# A minibinder interface on a DUF6265 protein

The target was a DUF6265 domain-containing protein from Gammaproteobacteria. Its binding site spanned several strands and their connecting loops, with aromatic and aliphatic side chains bordered by charged ones.

Target sequence: MLRICCLLLLCLSDVYAAETLTLAPGQASPKASIEQLSWLAGHWRGEALGGTVEEHWAPPSAGSMAGTFKLSTDGKVKFYEIEIIREVNDSLMLQLKHFQHDLKGWEDKDQTVDFPLVKIEEDAAYFDGFTIRKISADEIHMFVVFEREPQLKQAVFKYNRVKP

Starting design, a 73-residue minibinder: DERRRIRRRFQKNILKVLLDAHKNTGKLTQEGDGEYLLELPDGSRVYIDSASGEEPTSDMSDDADIDVVFDNR

Here is the predicted structure of the unmutated complex.
Amino acid sequence: MLRICCLLLLCLSDVYAAETLTLAPGQASPKASIEQLSWLAGHWRGEALGGTVEEHWAPPSAGSMAGTFKLSTDGKVKFYEIEIIREVNDSLMLQLKHFQHDLKGWEDKDQTVDFPLVKIEEDAAYFDGFTIRKISADEIHMFVVFEREPQLKQAVFKYNRVKP
Amino acid sequence: DERRRIRRRFQKNILKVLLDAHKNTGKLTQEGDGEYLLELPDGSRVYIDSASGEEPTSDMSDDADIDVVFDNR
């Protein structure tokens, strides 16, 4: 129990504001439109997990945005995610699945990884355990929670827009 | 719950990918009994708690009882 917590305490020396939120049991997601996330559209690149991470997001269309993620090392893709953010019950839901470099899936056919919206601001969308924050027109940060108890643990992906 | 179980499973799969991808350039060290740290070339860190105490490997069983935390600072 304490072994992971002790390692994390030793390695988490930076000032670390809680950037992720949780949707409480019984709490409804707030009203939101996909158009509020139009700033997410584009090609984004960063460094994480020992390699290059990239995301592509299509502009809002039909109440949805489609996106992809990939990690590459030494010029070779290691895995992908296929992602959507869609309007659901007048709010938003972020959903994704993982795939090997050859498109063989990790999740079962009917299973998705789901992040309902908790809060939305002009420059941030807080999904349950997954926050997307606009730093500028050309920089976004994503915050992903891996464990909530006994201590909140989150990873940060810092992306810059790739210009054509 | 179901979401937590799903997240643990893909996090373990991500760890297997990273162990293989960085086998020559990453550094895996034991930090305690069943506790491991994988340091990646870009300074990223992966914290691993193995209930069995065994060192994690890229070909470990899907049933291995491993908790994984990614730190991409």

All structures and binding effects here were computed, and none has been checked by experiment.

In the starting design, the binder's first helix lay across target Phe79, Trp106, Phe115 and Phe146, while its sheet and loops met the target loop containing Leu49 and Gly50. Each step made substitutions in the running best and was compared with it.

## The helix and sheet around target Leu49 and Phe146

Step 1 combined Gln11Glu and Asp49Ser in the binder, and predicted binding was about the same. On the helix, Glu11 rested against target Phe146 as the similarly shaped glutamine had. In the third strand, serine gave up the aspartate's contact with target Ile4, which therefore seemed dispensable. The starting design remained the running best.

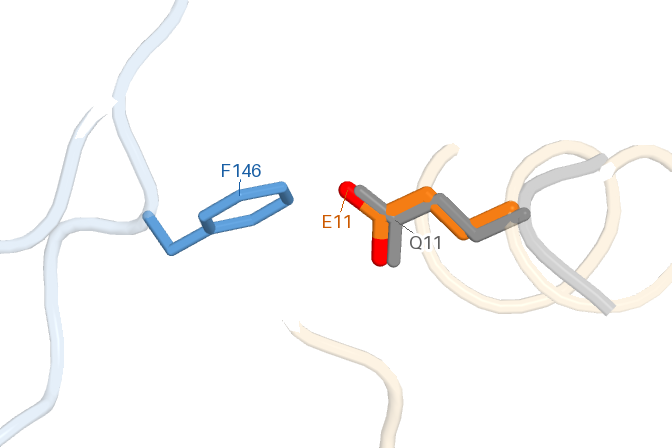
Gln11Glu beside target Phe146, with the old side chain gray, the new one orange and the target residue blue. These views use one predicted model apiece and draw its polar contacts as dashes; some don't hold up in repeat predictions, and the text doesn't count them.

In step 2, Glu31Tyr with Asn72Tyr was predicted to impair binding and was dropped. Glu31, in the first strand, had only grazed target Leu7, whereas the loop residue Asn72 had lain against target Ala48 and Leu49. The variant could not be placed reliably on the target. Either bulky ring might have been hard to accommodate.

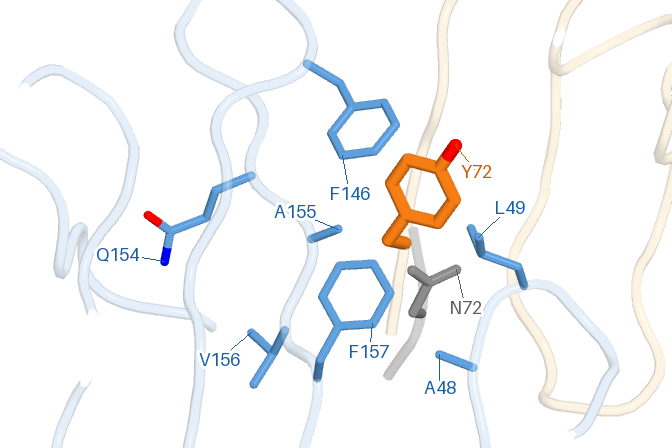
Asn72Tyr among target Ala48, Leu49, Phe146 and Gln154 through Phe157.

Step 3, His22Arg alone, was predicted to impair binding severely and was discarded. This helix histidine had hydrogen-bonded to the backbone of target Leu49 and touched target Gly50 and Thr73. With arginine, no dependable binding arrangement emerged, suggesting that a long, charged side chain could not replace a compact ring against this loop.

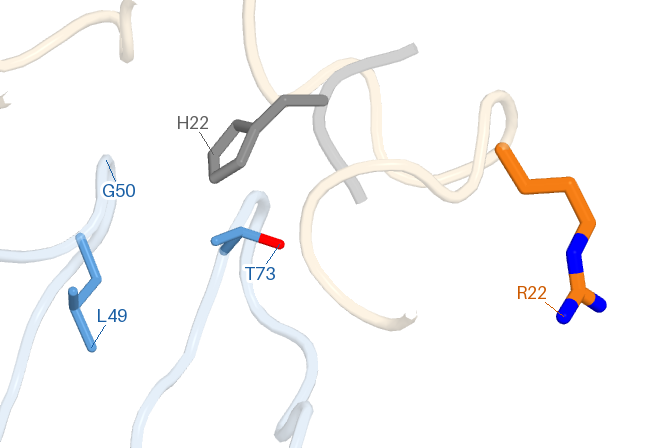
His22Arg laid onto the earlier design's pose, with target Leu49, Gly50 and Thr73.

Ser44Thr and Asp49Ser, in step 4, left predicted binding essentially unchanged. Threonine in the third strand skimmed target Leu49 and Gly50 as serine had, so its extra methyl group appeared tolerable. Binder position 49 again let go of target Ile4, and binder Phe10 lost contact with target Trp106. The pair was not carried forward.

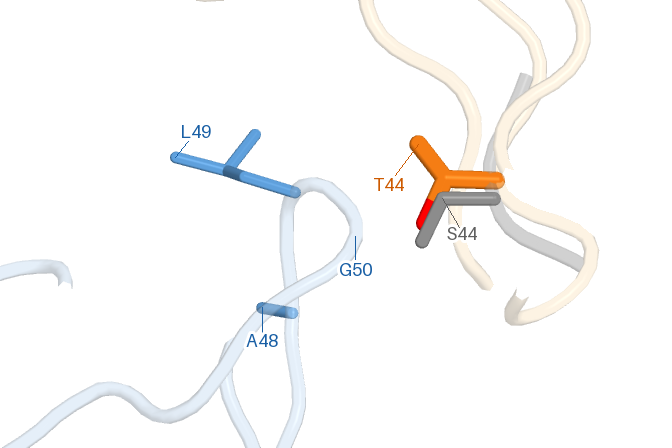
Ser44Thr near target Ala48, Leu49 and Gly50.

Step 5 paired Pro41Ala with Arg45Lys, which was predicted to impair binding greatly. The loop proline had only brushed target Gly50, and Arg45 in the third strand had no lasting target partner, so contacts did not explain why the variant's placement became uncertain. Proline's rigidity may have supported the loop, but its role was not isolated. Neither substitution was kept.

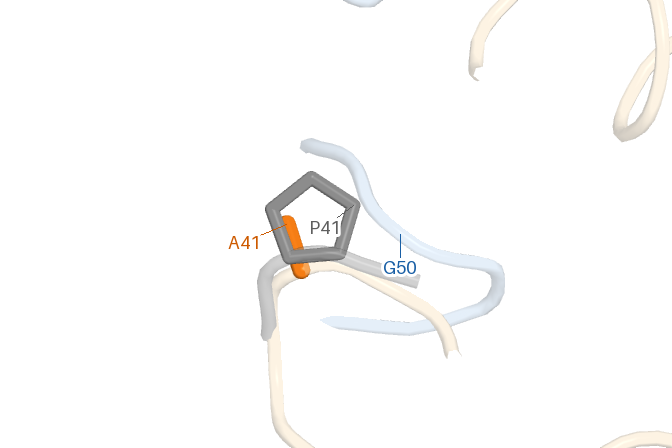
Pro41Ala next to target Gly50.

## The sheet and the C-terminal tail

Step 6 introduced Ser44Leu and Arg73Asn, a pair predicted to impair binding and set aside. Ser44 had lightly touched target Leu49 and Gly50, while the terminal Arg73 had made no consistent contact. The variant gave no trustworthy complex. Leucine may have been too large where threonine had fitted, although the tail substitution could also have contributed.

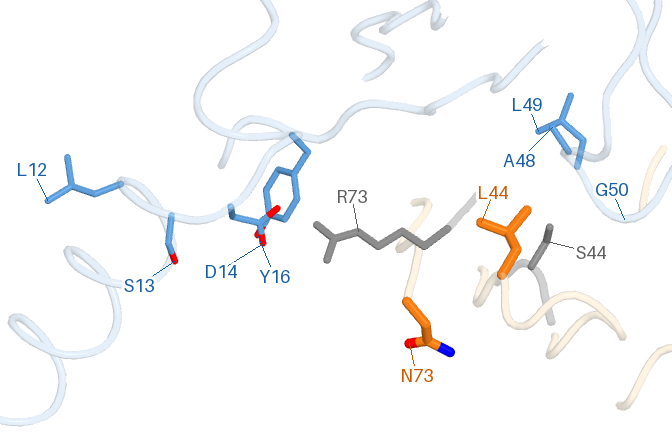
Ser44Leu and Arg73Asn, with target residues including Tyr16, Leu49 and Gly50.

Asp49Asn and Phe70Met followed in step 7 and were predicted to impair binding. Phe70, in the fourth strand, had sat against target Leu49 and Phe146, and binder Asp49 against target Ile4; the variant's contacts were unresolved. Since binder position 49 had tolerated serine, losing the aromatic ring from this hydrophobic patch was the likelier cause. The running best stood.

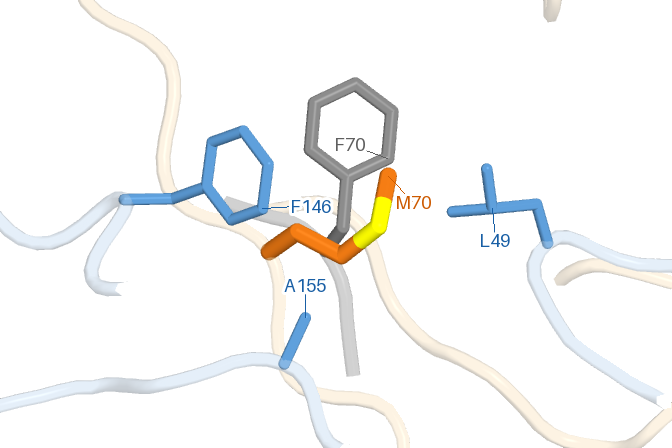
Phe70Met beside target Leu49, Phe146 and Ala155.

In step 8, Tyr47Met with Arg73Phe was predicted to impair binding and was not retained. Neither Tyr47 in the third strand nor Arg73 had engaged the target steadily, and the variant had no well-defined position on it. The contacts offered no explanation.

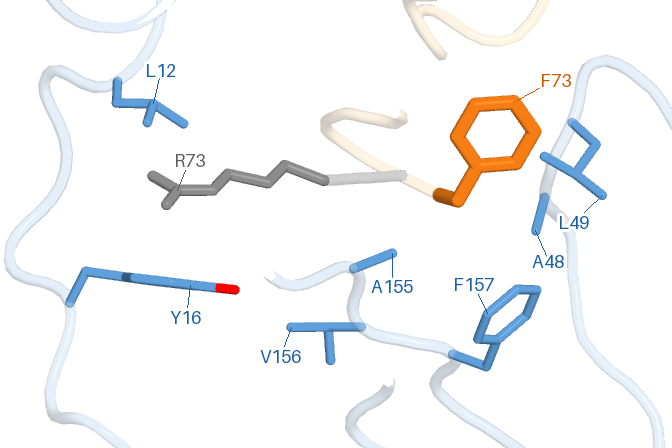
Arg73Phe laid onto the earlier design's pose, with target residues including Tyr16, Val156 and Phe157.

Step 9 made Gln11Phe and Arg73Gln, which together were predicted to improve binding. Phe11 kept the contact with target Phe146 and added Val144, plausibly because a hydrophobic ring suited this patch better than an amide. Where arginine had found no steady partner, Gln73 hydrogen-bonded to target Tyr16 and lay against Gln154 and Val156.

Elsewhere, binder Arg7, Phe10 and Tyr47 gained packing against target Asp128, Phe115 and Lys153, respectively, while Phe10 left target Trp106 and His22 left target Thr73. Neither substitution could be credited alone, and both entered the running best.

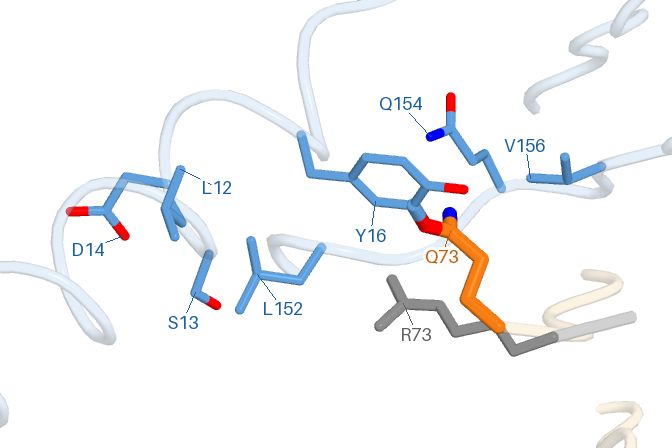
Arg73Gln with target residues including Tyr16, Gln154 and Val156.

## The helix face and its flanking contacts

Asn13Thr, the sole substitution in step 10, was predicted to impair binding sharply and was rejected. Asn13 had leaned on target Trp106, whereas Thr13 met target Phe79 and the binder sat differently. Threonine branches close to the backbone and may have disturbed the fit of the helix against these aromatic residues.

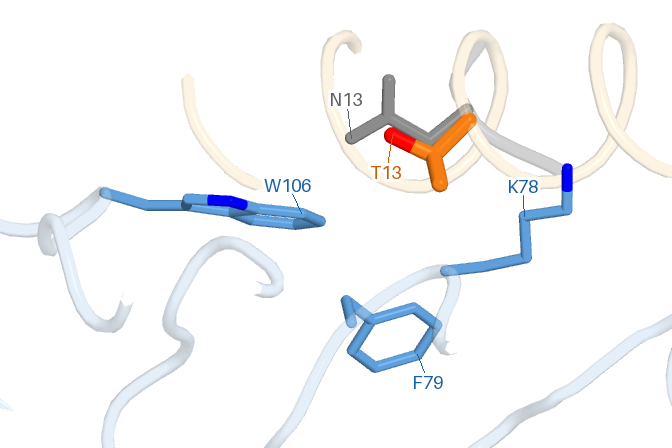
Asn13Thr, with the old binder laid onto the new pose, beside target Lys78, Phe79 and Trp106.

Step 11 joined His22Tyr to the reversal Gln73Arg and was predicted to impair binding. Tyr22 extended histidine's backbone hydrogen bonding from target Leu49 to Gly50 and Gly51, and reached Thr73. Arg73, however, lost glutamine's contacts with target Tyr16, Gln154 and Val156. Binder Asp49 and Asp67 also lost salt bridges to target Arg148, and Val69 parted from target Phe146. The losses may have outweighed the added hydrogen bonds, but tyrosine's own effect remained unknown. His22 and Gln73 stayed.

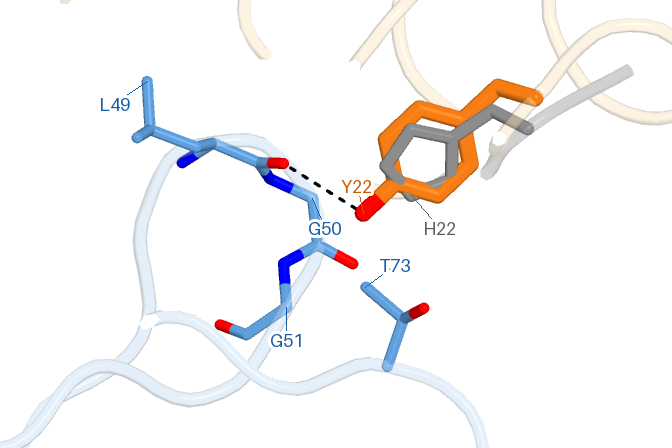
His22Tyr against target Leu49, Gly50, Gly51 and Thr73.

In step 12, Arg7Ala and Phe70Ser were predicted to impair binding heavily, and both were dropped. From the helix, Arg7 had formed a salt bridge with target Asp128, hydrogen-bonded to the backbones of Asp114 and Asp128, and lain along Phe115. Binder Phe70 had contacted target Leu49 and Ala155, sharing a backbone hydrogen bond with the latter. No reliable complex was obtained, probably because such small side chains could not reproduce these interactions.

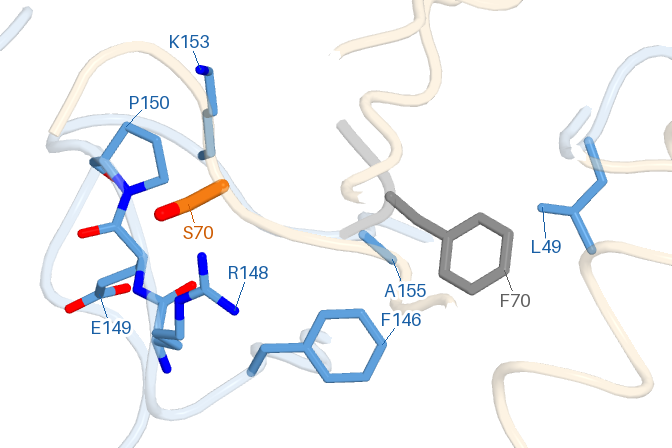
Phe70Ser laid onto the earlier design's pose, with target residues including Leu49, Phe146 and Ala155.

Step 13 was Phe10Met alone, which was predicted to improve binding greatly and became the running best. Methionine preserved the helix's contacts with target His98 and Val113 but not Phe115. The salt bridges to target Arg148 disappeared, as did the contact between binder Val69 and target Phe146, so added contacts did not account for the gain. A flexible side chain may simply have fitted this surface better than a rigid ring.

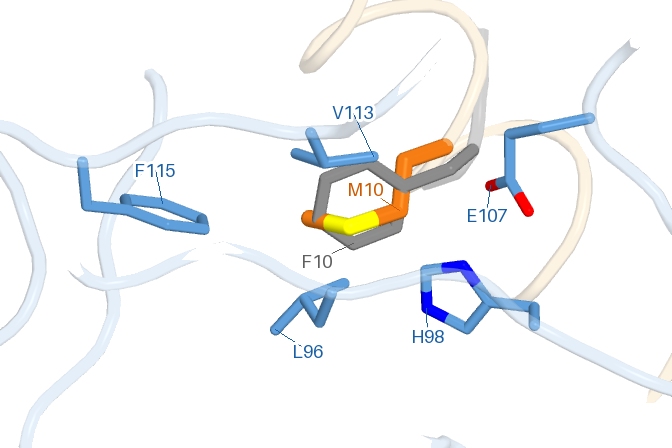
Phe10Met among target Leu96, His98, Glu107, Val113 and Phe115.

## The start of the helix and the interface rim

Arg3Gly and Ser44Asn, in step 14, were predicted to impair binding and were not adopted. Binder Arg3 had formed a salt bridge with target Asp128 and rested on Asp114 and Pro116; glycine retained none of this. Position 44 merely shifted its faint contact from target Gly50 to Leu49, and binder Ile14 lost target Phe79. Replacing a well-connected arginine with a poor helix former was the more plausible cause.

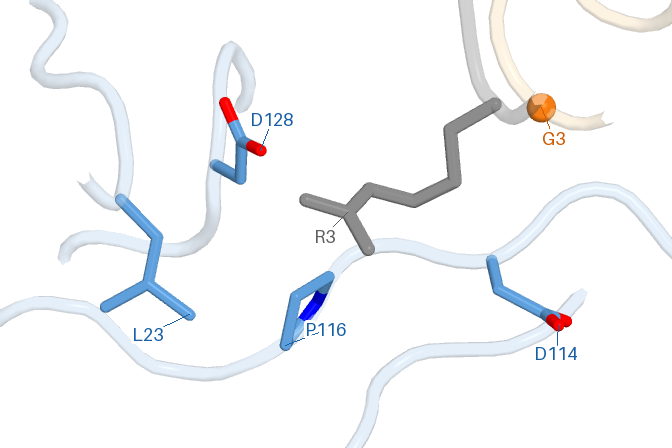
Arg3Gly near target Leu23, Asp114, Pro116 and Asp128.

Step 15 brought Ile6Asp together with Ser44Thr, a combination predicted to improve binding. Ile6 had pressed against target Gln111 and Val113, whereas Asp6 only skirted Thr112 and Val113. Thr44 stayed at the fringe of target Leu49 and Gly50. Along the helix, binder Arg4 gained a salt bridge to target Glu147 and Arg8 reached target Phe146, perhaps because the helix had settled differently. Ser44Thr had belonged to a neutral pair earlier, hinting at a role for Asp6 without isolating it. Both joined the running best.

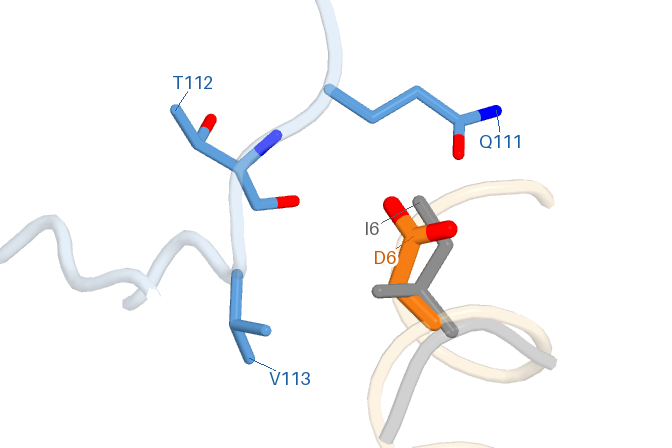
Ile6Asp beside target Gln111, Thr112 and Val113.

In step 16, Phe11Val with Asp67Trp was predicted to impair binding. Phe11 had covered target Val144, Val145 and Phe146, but valine reached only Phe146. In the fourth strand, Trp67 met target Glu147 and Glu149, where aspartate had just grazed Phe146. Binder Met10 and Ile14 picked up target Phe146, and Leu40 picked up target Gly50, but the recent Arg4 and Arg8 contacts vanished and Ile14 left target Phe79. Reduced hydrophobic coverage or crowding by tryptophan could have been responsible, and neither substitution was kept.

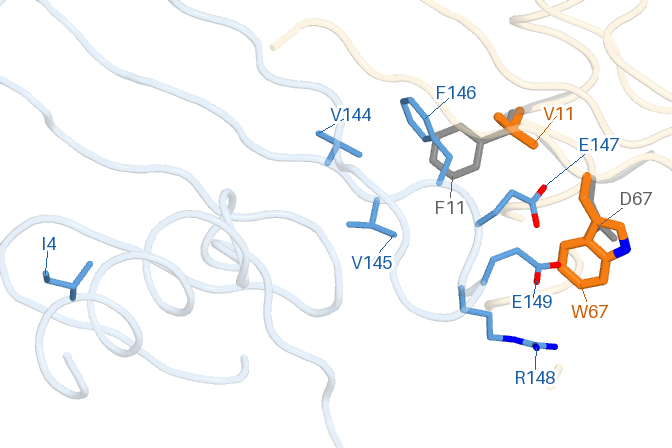
Phe11Val and Asp67Trp with target Ile4 and Val144 through Glu149.

Step 17 combined Asp33Pro and Asp49Ser, with no appreciable change in predicted binding. Neither the binder's loop position 33 nor its strand position 49 held a steady target contact before or after, consistent with their tolerance. Binder Gln73 exchanged packing against target Gln154 for Tyr16. The running best was unchanged.

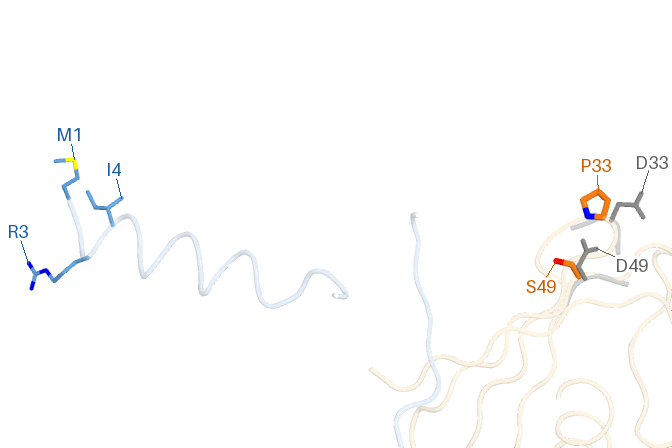
Asp49Ser and Asp33Pro with target Met1, Arg3 and Ile4.

## The whole interface

The best design overall came from step 15 and carried Ile6Asp, Phe10Met, Gln11Phe, Ser44Thr and Arg73Gln. Its interface was modelled with confidence, and it was predicted to bind far better than the starting design.

Final sequence: DERRRDRRRMFKNILKVLLDAHKNTGKLTQEGDGEYLLELPDGTRVYIDSASGEEPTSDMSDDADIDVVFDNQ

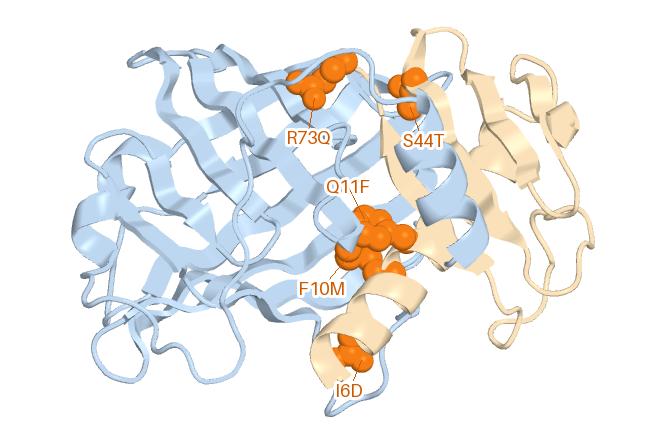
The final complex, with the target pale blue, the binder pale orange and side chains that differ from the start as orange spheres.

The predictions favored a helix with a charged beginning and a largely hydrophobic middle. Binder Arg3 and Arg7 paired with target Asp128, and Arg4 with target Glu147. Flexible Met10 against target His98 and Val113 gave the one gain traceable to a single substitution. Aromatic Phe11 covered target Val144 through Phe146, while aliphatic Ile14 and Val17 met target Phe79 and Trp106. Asn13 suited target Trp106, and His22 supplied a hydrogen-bonding ring at the target Leu49 loop.

Beyond the helix, the favored design kept aromatic Phe70 against target Leu49 and Ala155, and neutral, polar Gln73 beside target Gln154 and Val156. Small polar residues suited binder positions 6 and 44 at the rim, and positions 33 and 49 tolerated some change.

The predictions argued most directly against threonine at binder position 13 and arginine at 22. Paired substitutions also cautioned against shrinking Arg3, Arg7, Phe11 or Phe70, altering Pro41 together with Arg45, and adding bulk at 44, 67 or 72. Fit at the central positions appeared to matter more than simply adding contacts.